Editing a nanobody against a winged helix-turn-helix regulator

The target was a winged helix-turn-helix transcriptional regulator from a Phycisphaerales bacterium, possibly a single domain of it. The site lay mostly on helices and loops, mixing charged and polar side chains with hydrophobic ones.

Target sequence: MALDEVVALAKALSDENRIRILASLRNGERCVCQVIELLALAPSTTSKHLAILKQAGLVQSRKEGRWMHYRLTTSSGTSPAEEAIRWVIANLENDPRIVADDRQLDSILSVERAELCCRQREGRRCC

Starting nanobody, numbered sequentially along the chain: QVQLVESGGGSVQAGGSLRLSCAASGYTFSTATLAWFRQAPGKGDERVAVIYMSLRLTNYADSVKGRFTISQDNAKNTVYLQMNSLKPEDTALYYCASPDNADGGTSYTNWGQGTQVTVSS

This is the structural model for those sequences.
């Protein structure tokens, strides 16, 4: 474990919305559109948050056709990133914002991914 | 189809121990989230323990911390709840639940039927 790795993790964690993303992934992966809907931020802002988390090693991405999915990093089980993820989740499960996010995720997950993504394309017709 | 079947409930004196089992089928066990809930008479559901298998993370309700331990056996697709130092207030229907793993859901959509635990003073 290197000092610069620890600092990079700390910087990636120093944002409320990035913490919300991490917590939202604890039960499984999400497509980018579901994360956008949860955060209610501009799609480009949400993508920047996901890129920061990915570059810090806190999330991993997976392409499924045209869909991009994100999940929490799971590699050796003992990396500094994995320990940080566990620490964040263990301390925040009962936080009112995380509880509210969980409820919103239930609603988001009831919507077809294609429909959700179409709504987010700012007036473009859905396929 | 996800199925969850609990066993191991029963009656025990205060201070005693029980081990509950939750046999799971119908999904990828090693990436699952499973939780133990309890419902005492006249009360709402309480999540007492959770295991995030892919994250190697367990967490507990304050009311059971230090007394209950959740664990897994991947070879048997089974999650356990070891309950030590039982108190009468632990009397409840205990059941396991999991989110929908296919979509990574946050609500617990898969529920077992439960196993009764009765702790007498």
């Amino acid at each position: 474990m290197a000092l610069d790795e620890v600092v990079a993790l700390a910087k990636a964690l120093s944002d409320e919305n990035r913490i919300r993303i991490l917590a939202s992934l604890r039960n499984g992966e999400r497509c980018v559109c579901q994360v956008i809907e949860l955060l209610a931020l501009a799609p480009s802002t949400t993508s920047k948050h996901l890129a920061i988390l990915k570059q810090a090693g806190l999330v991993q991405s997976r392409k499924e056709g045209r869909w991009m999915h994100y999940r929490l990093t799971t590699s050796s089980g003992t990396s500094p990133a994995e320990e940080a993820i566990r620490w964040v989740i263990a301390n925040l499960e009962n936080d009112p914002r995380i509880v509210a996010d969980d409820r919103q995720l239930d609603s988001i997950l009831s919507v077809e991914r294609a429909e959700l993504c179409c709504r987010q394309r700012e007036g473009r017709r859905c396929c | 189809q996800v199925q969850l079947v609990e066993s191991g409930g029963g009656s025990v004196q205060a201070g005693g121990s029980l081990r509950l089992s939750c046999a799971a089928s119908g999904y990828t066990f090693s990436t699952a989230t499973l939780a133990w809930f309890r419902q005492a008479p006249g009360k709402g559901d309480e999540r007492v323990a959770v295991i995030y298998m892919s994250l190697r993370l367990t967490n507990y309700a304050d009311s059971v911390k230090g007394r209950f331990t959740i664990s897994q056996d991947n070879a048997k697709n089974t999650v356990y709840l070891q309950m030590n130092s039982l108190k009468p207030e632990d009397t409840a229907l205990y059941y396991c639940a999991s989110p929908d793993n296919a979509d990574g859901g946050t609500s617990y959509t898969n529920w077992g039927q439960g196993t009764q635990v009765t702790v007498s003073s």

All structures were predicted, and each binding outcome was computed from the modelled interface rather than measured.

The first design put phenylalanine in place of Tyr52 and glycine in place of Arg56, both in the binder's CDR2. Predicted affinity decreased sharply, and no reliable pose emerged. Tyr52 had packed against and hydrogen-bonded to target Arg26 and Glu93, while Arg56 rested on target Gly77. Losing the hydroxyl or loosening the loop with glycine could have been responsible.

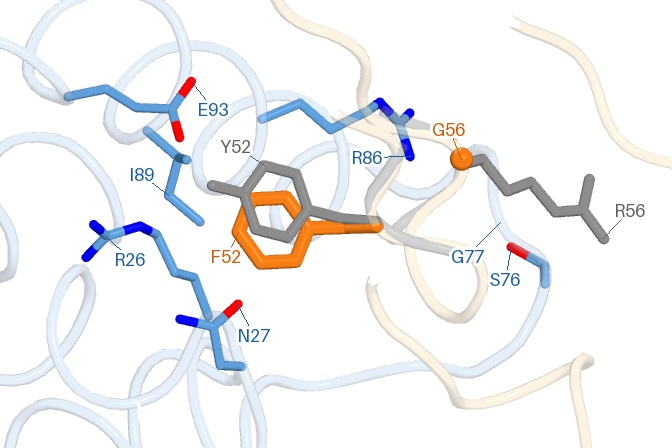
Phe52 and Gly56 overlaid on the earlier pose near target Arg26, Gly77 and Glu93, with old side chains gray, new ones orange and target residues blue. Only one of the repeated predictions is pictured each time, with dashes for its possible hydrogen bonds; the text counts only contacts that most of the models share.

Tyrosine in place of both Leu57 in CDR2 and Thr106 in CDR3 was predicted to be strongly deleterious. Leu57 had lain against target Arg86 and Ile89, and Thr106 had hydrogen-bonded to target Asp106 and the backbone of target Asp102. Either ring may have been too bulky, though the pose was too uncertain to tell.

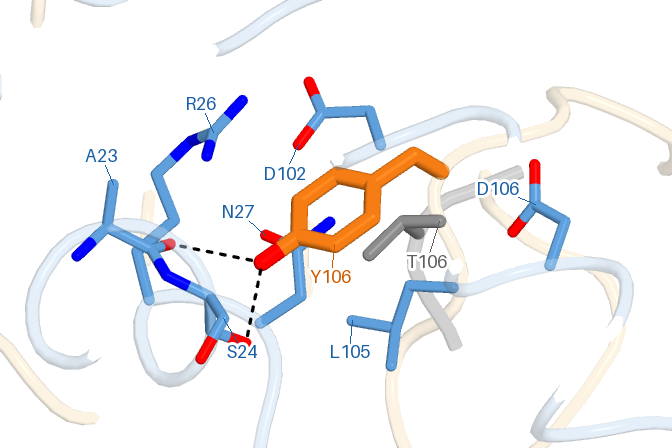
Tyrosine at binder position 106, with target Asn27, Asp102 and Asp106.

With aspartate in place of Arg56 and lysine in place of CDR3's Asn101, computed binding went down. Asp56 gave up the packing against target Gly77 and only grazed target Arg86, while Lys101 lost a faint contact with target Asn27. The short aspartate perhaps lacked arginine's reach.

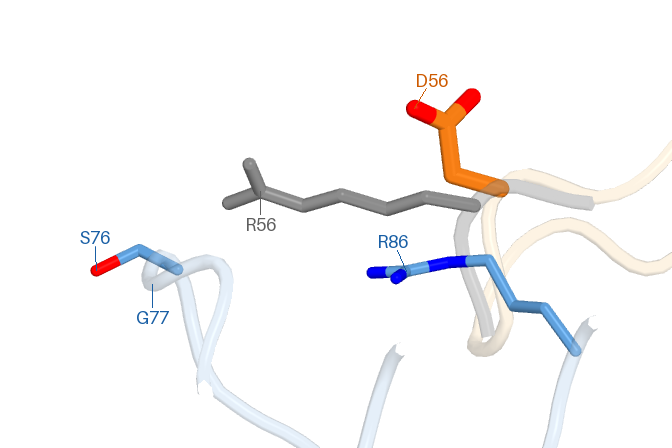
Aspartate at binder position 56, with target Gly77 and Arg86.

Next came glutamine in place of CDR2's Asn59 and aspartate in place of CDR3's Gly105. Computed binding fell steeply, leaving no dependable pose. Asn59 had hydrogen-bonded to target Glu93 and the backbone of target Ala90, a geometry that a longer amide might miss. Gly105 had skimmed target Asn27, Arg30 and Leu109, where a side chain might not fit.

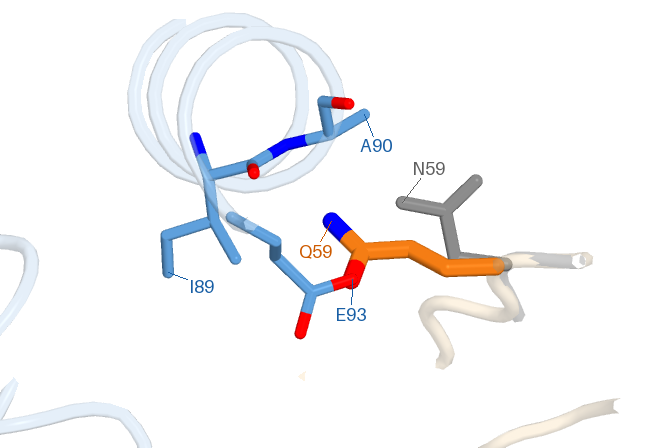
Glutamine at binder position 59, overlaid on the earlier pose near target Ala90 and Glu93.

Glutamate in place of Tyr52 and glycine in place of Leu57 greatly decreased predicted affinity. The binder could not be placed with confidence. Plausibly, glutamate repelled target Glu93, the tyrosine's former partner, while glycine left target Arg86 and Ile89 uncovered.

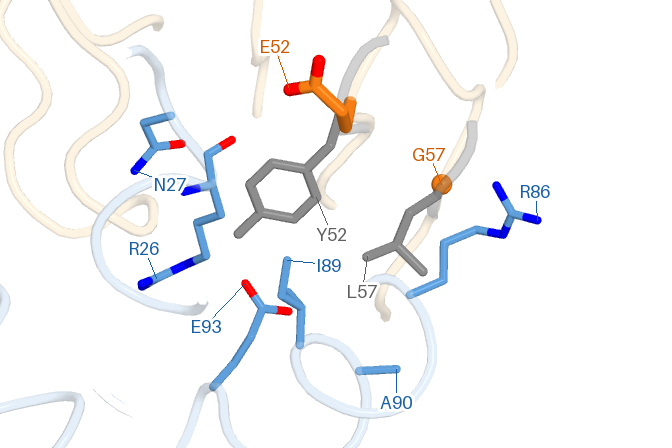
Binder Glu52 and Gly57 overlaid on the earlier pose near target Arg26, Ile89 and Glu93.

Arginine in place of Ala102 and asparagine in place of Thr106, both in CDR3, were predicted to be beneficial together. Binder position 102 made no steady contact before or after. Asn106 kept the hydrogen bond to the backbone of target Asp102, exchanged target Asp106 for Asn27 as a partner, and packed against target Leu105. Its amide, both donor and acceptor, may have suited this polar patch. Both edits were carried forward in the best design so far.

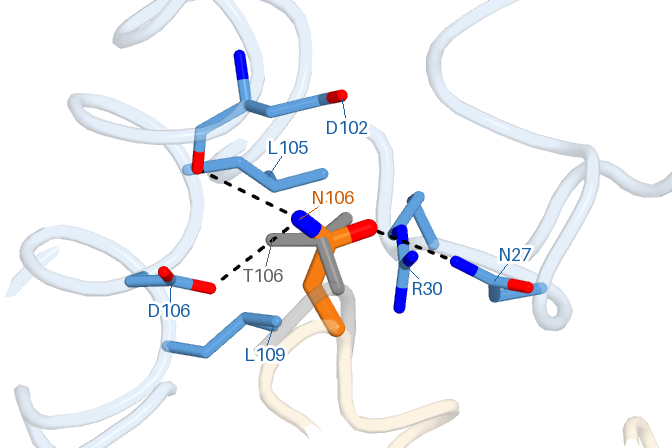
Asparagine at binder position 106, with target Asn27, Asp102 and Leu105.

On that background, methionine in place of Tyr52 and asparagine in place of CDR3's Asp103 sent computed binding far down, with no trustworthy pose. Asp103 had by then only brushed target Glu29, Arg30, Leu109 and Arg113, so losing the tyrosine's ring and hydroxyl seemed the likelier cause.

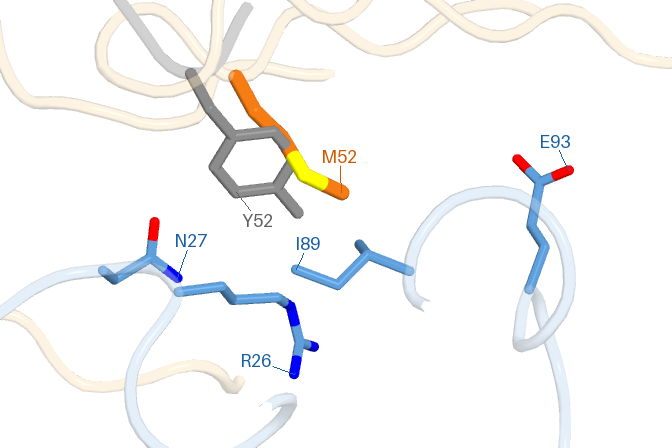
Methionine at binder position 52, with target Arg26 and Glu93.

A design with lysine in place of Asn59 and leucine in place of Asn106 was predicted to be highly deleterious. Its pose was unresolved. Leucine could not reproduce the side-chain hydrogen bonding to target Asn27, and lysine may have been too long to bridge target Ala90 and Glu93.

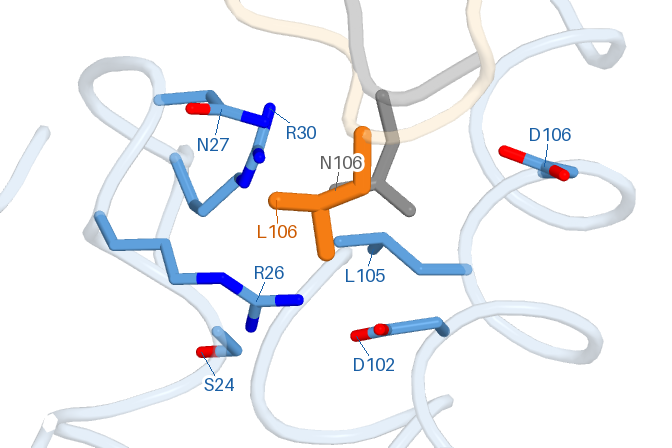
Leucine at binder position 106, with target Asn27, Asp102 and Leu105.

With tryptophan in place of Tyr52 and glutamate in place of CDR2's Leu55, predicted affinity decreased greatly, and no convincing pose was found. Leu55 had nestled against target Arg26 and Leu72, where burying a charge could be costly. Tryptophan, though aromatic, was larger than tyrosine and lacked its hydroxyl.

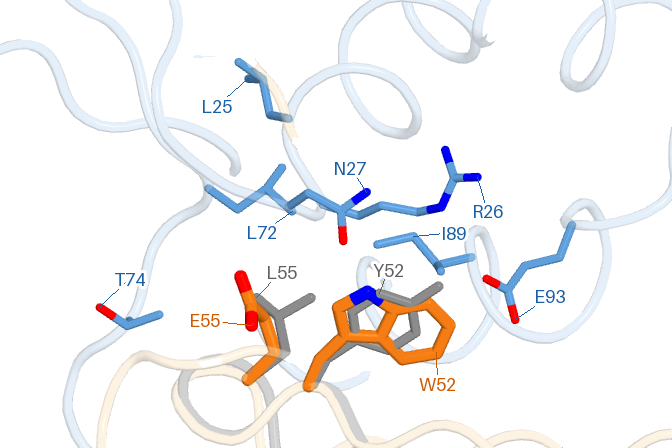
Binder Trp52 and Glu55 overlaid on the earlier pose near target Arg26, Leu72 and Glu93.

Isoleucine in place of Leu55 and tyrosine in place of Asp103 increased predicted affinity. Ile55 retained contact with target Leu72 and Arg86 but lost target Arg26, and the backbone of Tyr103 hydrogen-bonded to target Arg30. Elsewhere, binder Leu57 gained packing against target Ala90, and binder Asn106 traded contacts with target Asp102 and Leu105 for Ser24 and Arg26. The gain may have reflected this wider adjustment, and both edits entered the best design so far.

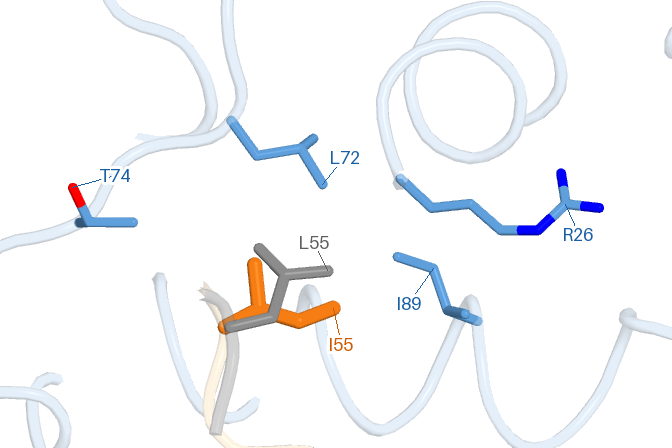
Isoleucine at binder position 55, with target Arg26 and Leu72.

In CDR3, methionine in place of Pro99 and aspartate in place of Ser107 brought computed binding down. Methionine lay against target Asn27, as proline had. Serine's hydrogen bond to target Asp106, however, gave way to neighbouring negative charges, a likely penalty amid other contacts gained and lost.

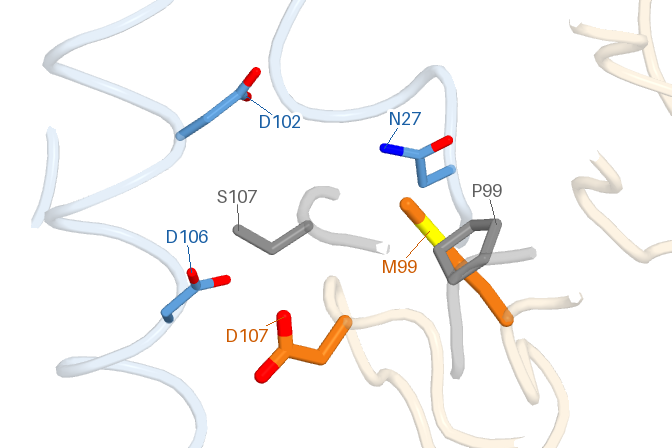
Binder Asp107 and Met99, with target Asn27, Asp102 and Asp106.

Tryptophan in place of Leu57 with lysine in place of Ser107 was predicted to be severely deleterious, and the pose became uncertain. Lysine might have complemented target Asp106, but it removed serine's short hydrogen-bonding group. Tryptophan may also have crowded target Arg86, Ile89 and Ala90.

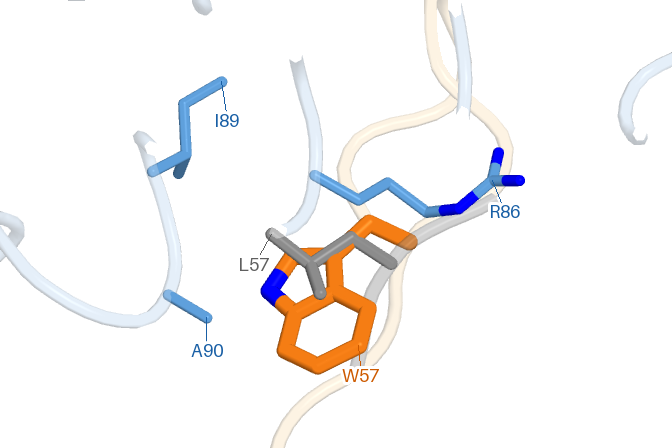
Tryptophan at binder position 57, with target Arg86, Ile89 and Ala90.

With isoleucine in place of Leu57 and threonine in place of CDR3's Gly104, computed binding dropped sharply. Ile57 still met target Arg86 but lost Ile89 and Ala90, suggesting that shape mattered as well as hydrophobicity. Thr104 lost glycine's backbone hydrogen bond to target Arg30 and merely grazed target Asp106 and Leu109.

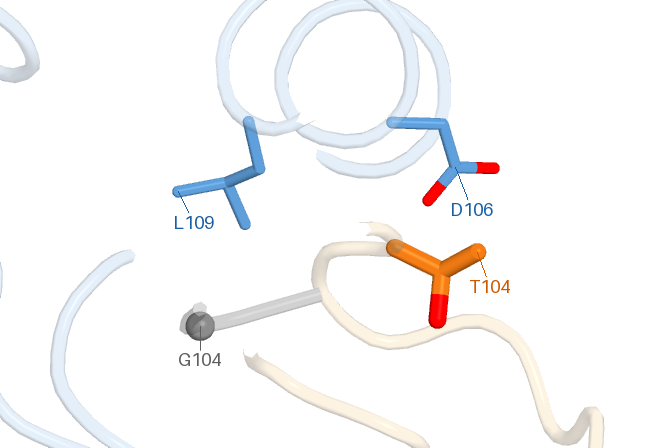
Threonine at binder position 104 near target Asp106 and Leu109, with the old binder overlaid on the new pose.

Leucine in place of Asn101 and valine in place of Gly104 caused a large decrease in predicted affinity. Binder position 101 stayed in faint contact with target Asn27. Valine, like threonine, lost the backbone bond to target Arg30, suggesting that the loop needed glycine's small size or flexibility.

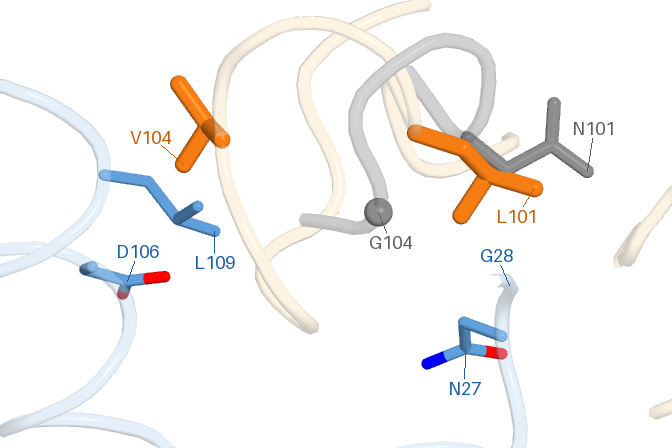
Binder Val104 and Leu101 near target Asn27 and Leu109, with the old binder overlaid on the new pose.

With asparagine in place of CDR1's Thr28 and leucine in place of Ile55, computed binding went up, and both edits were kept. Binder position 28 had no stable contact either way. The restored leucine regained packing against target Arg26 while holding target Leu72, a plausible explanation, although neither edit was tested alone.

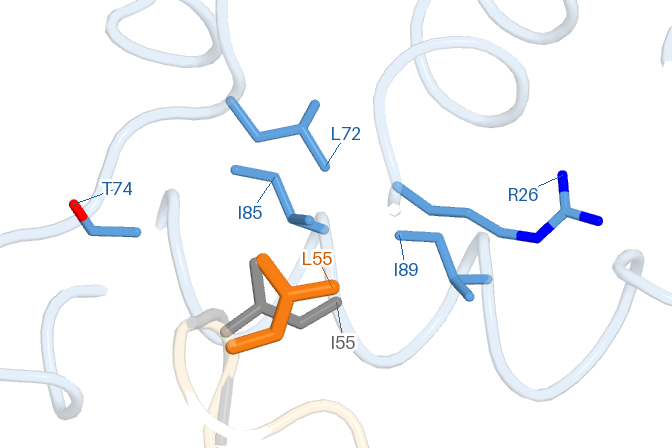
Leucine restored at binder position 55, with target Arg26 and Leu72.

This last design was the best overall, with predicted affinity far above the start and a confidently modelled interface. It differed from the starting nanobody by Asn28, Arg102, Tyr103 and Asn106.

Final sequence: QVQLVESGGGSVQAGGSLRLSCAASGYNFSTATLAWFRQAPGKGDERVAVIYMSLRLTNYADSVKGRFTISQDNAKNTVYLQMNSLKPEDTALYYCASPDNRYGGNSYTNWGQGTQVTVSS

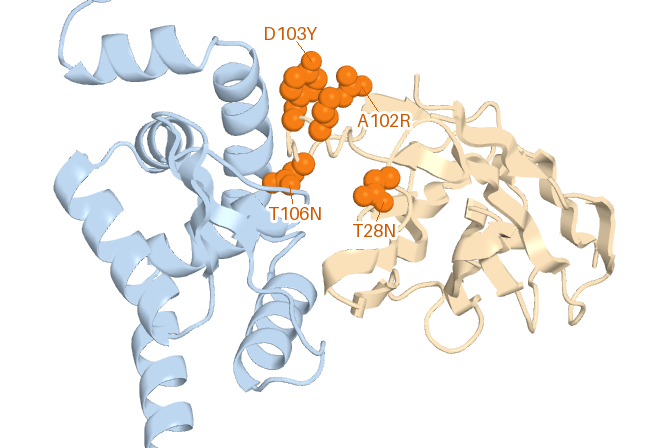
The final complex, with the target pale blue, the binder pale orange and the changed side chains as orange spheres.

In CDR2, the predictions favored tyrosine at 52, packing against target Arg26 and Ile89 and hydrogen-bonding to target Glu93. They also favored leucines at 55 and 57 over target Leu72 and Ile89, arginine at 56 beside target Gly77, and asparagine at 59 between target Ala90 and Glu93. In CDR3, they preferred glycine at 104 for its backbone bond to target Arg30, asparagine at 106 for a polar network with target Ser24, Asn27, Arg30 and Asp102, and serine at 107 facing target Asp106. Binder Thr33 and framework Arg47, never edited, added a hydrogen bond to target Asn27 and a salt bridge to target Glu93, respectively.

Because the edits came in pairs, these preferences remained inferences. With that limit, the predictions favored avoiding any replacement of binder Tyr52, a change of size or branching at 57, longer side chains at 59, branched ones at 104, bulky hydrophobic ones at 106, and negative charges next to target Glu93 or Asp106.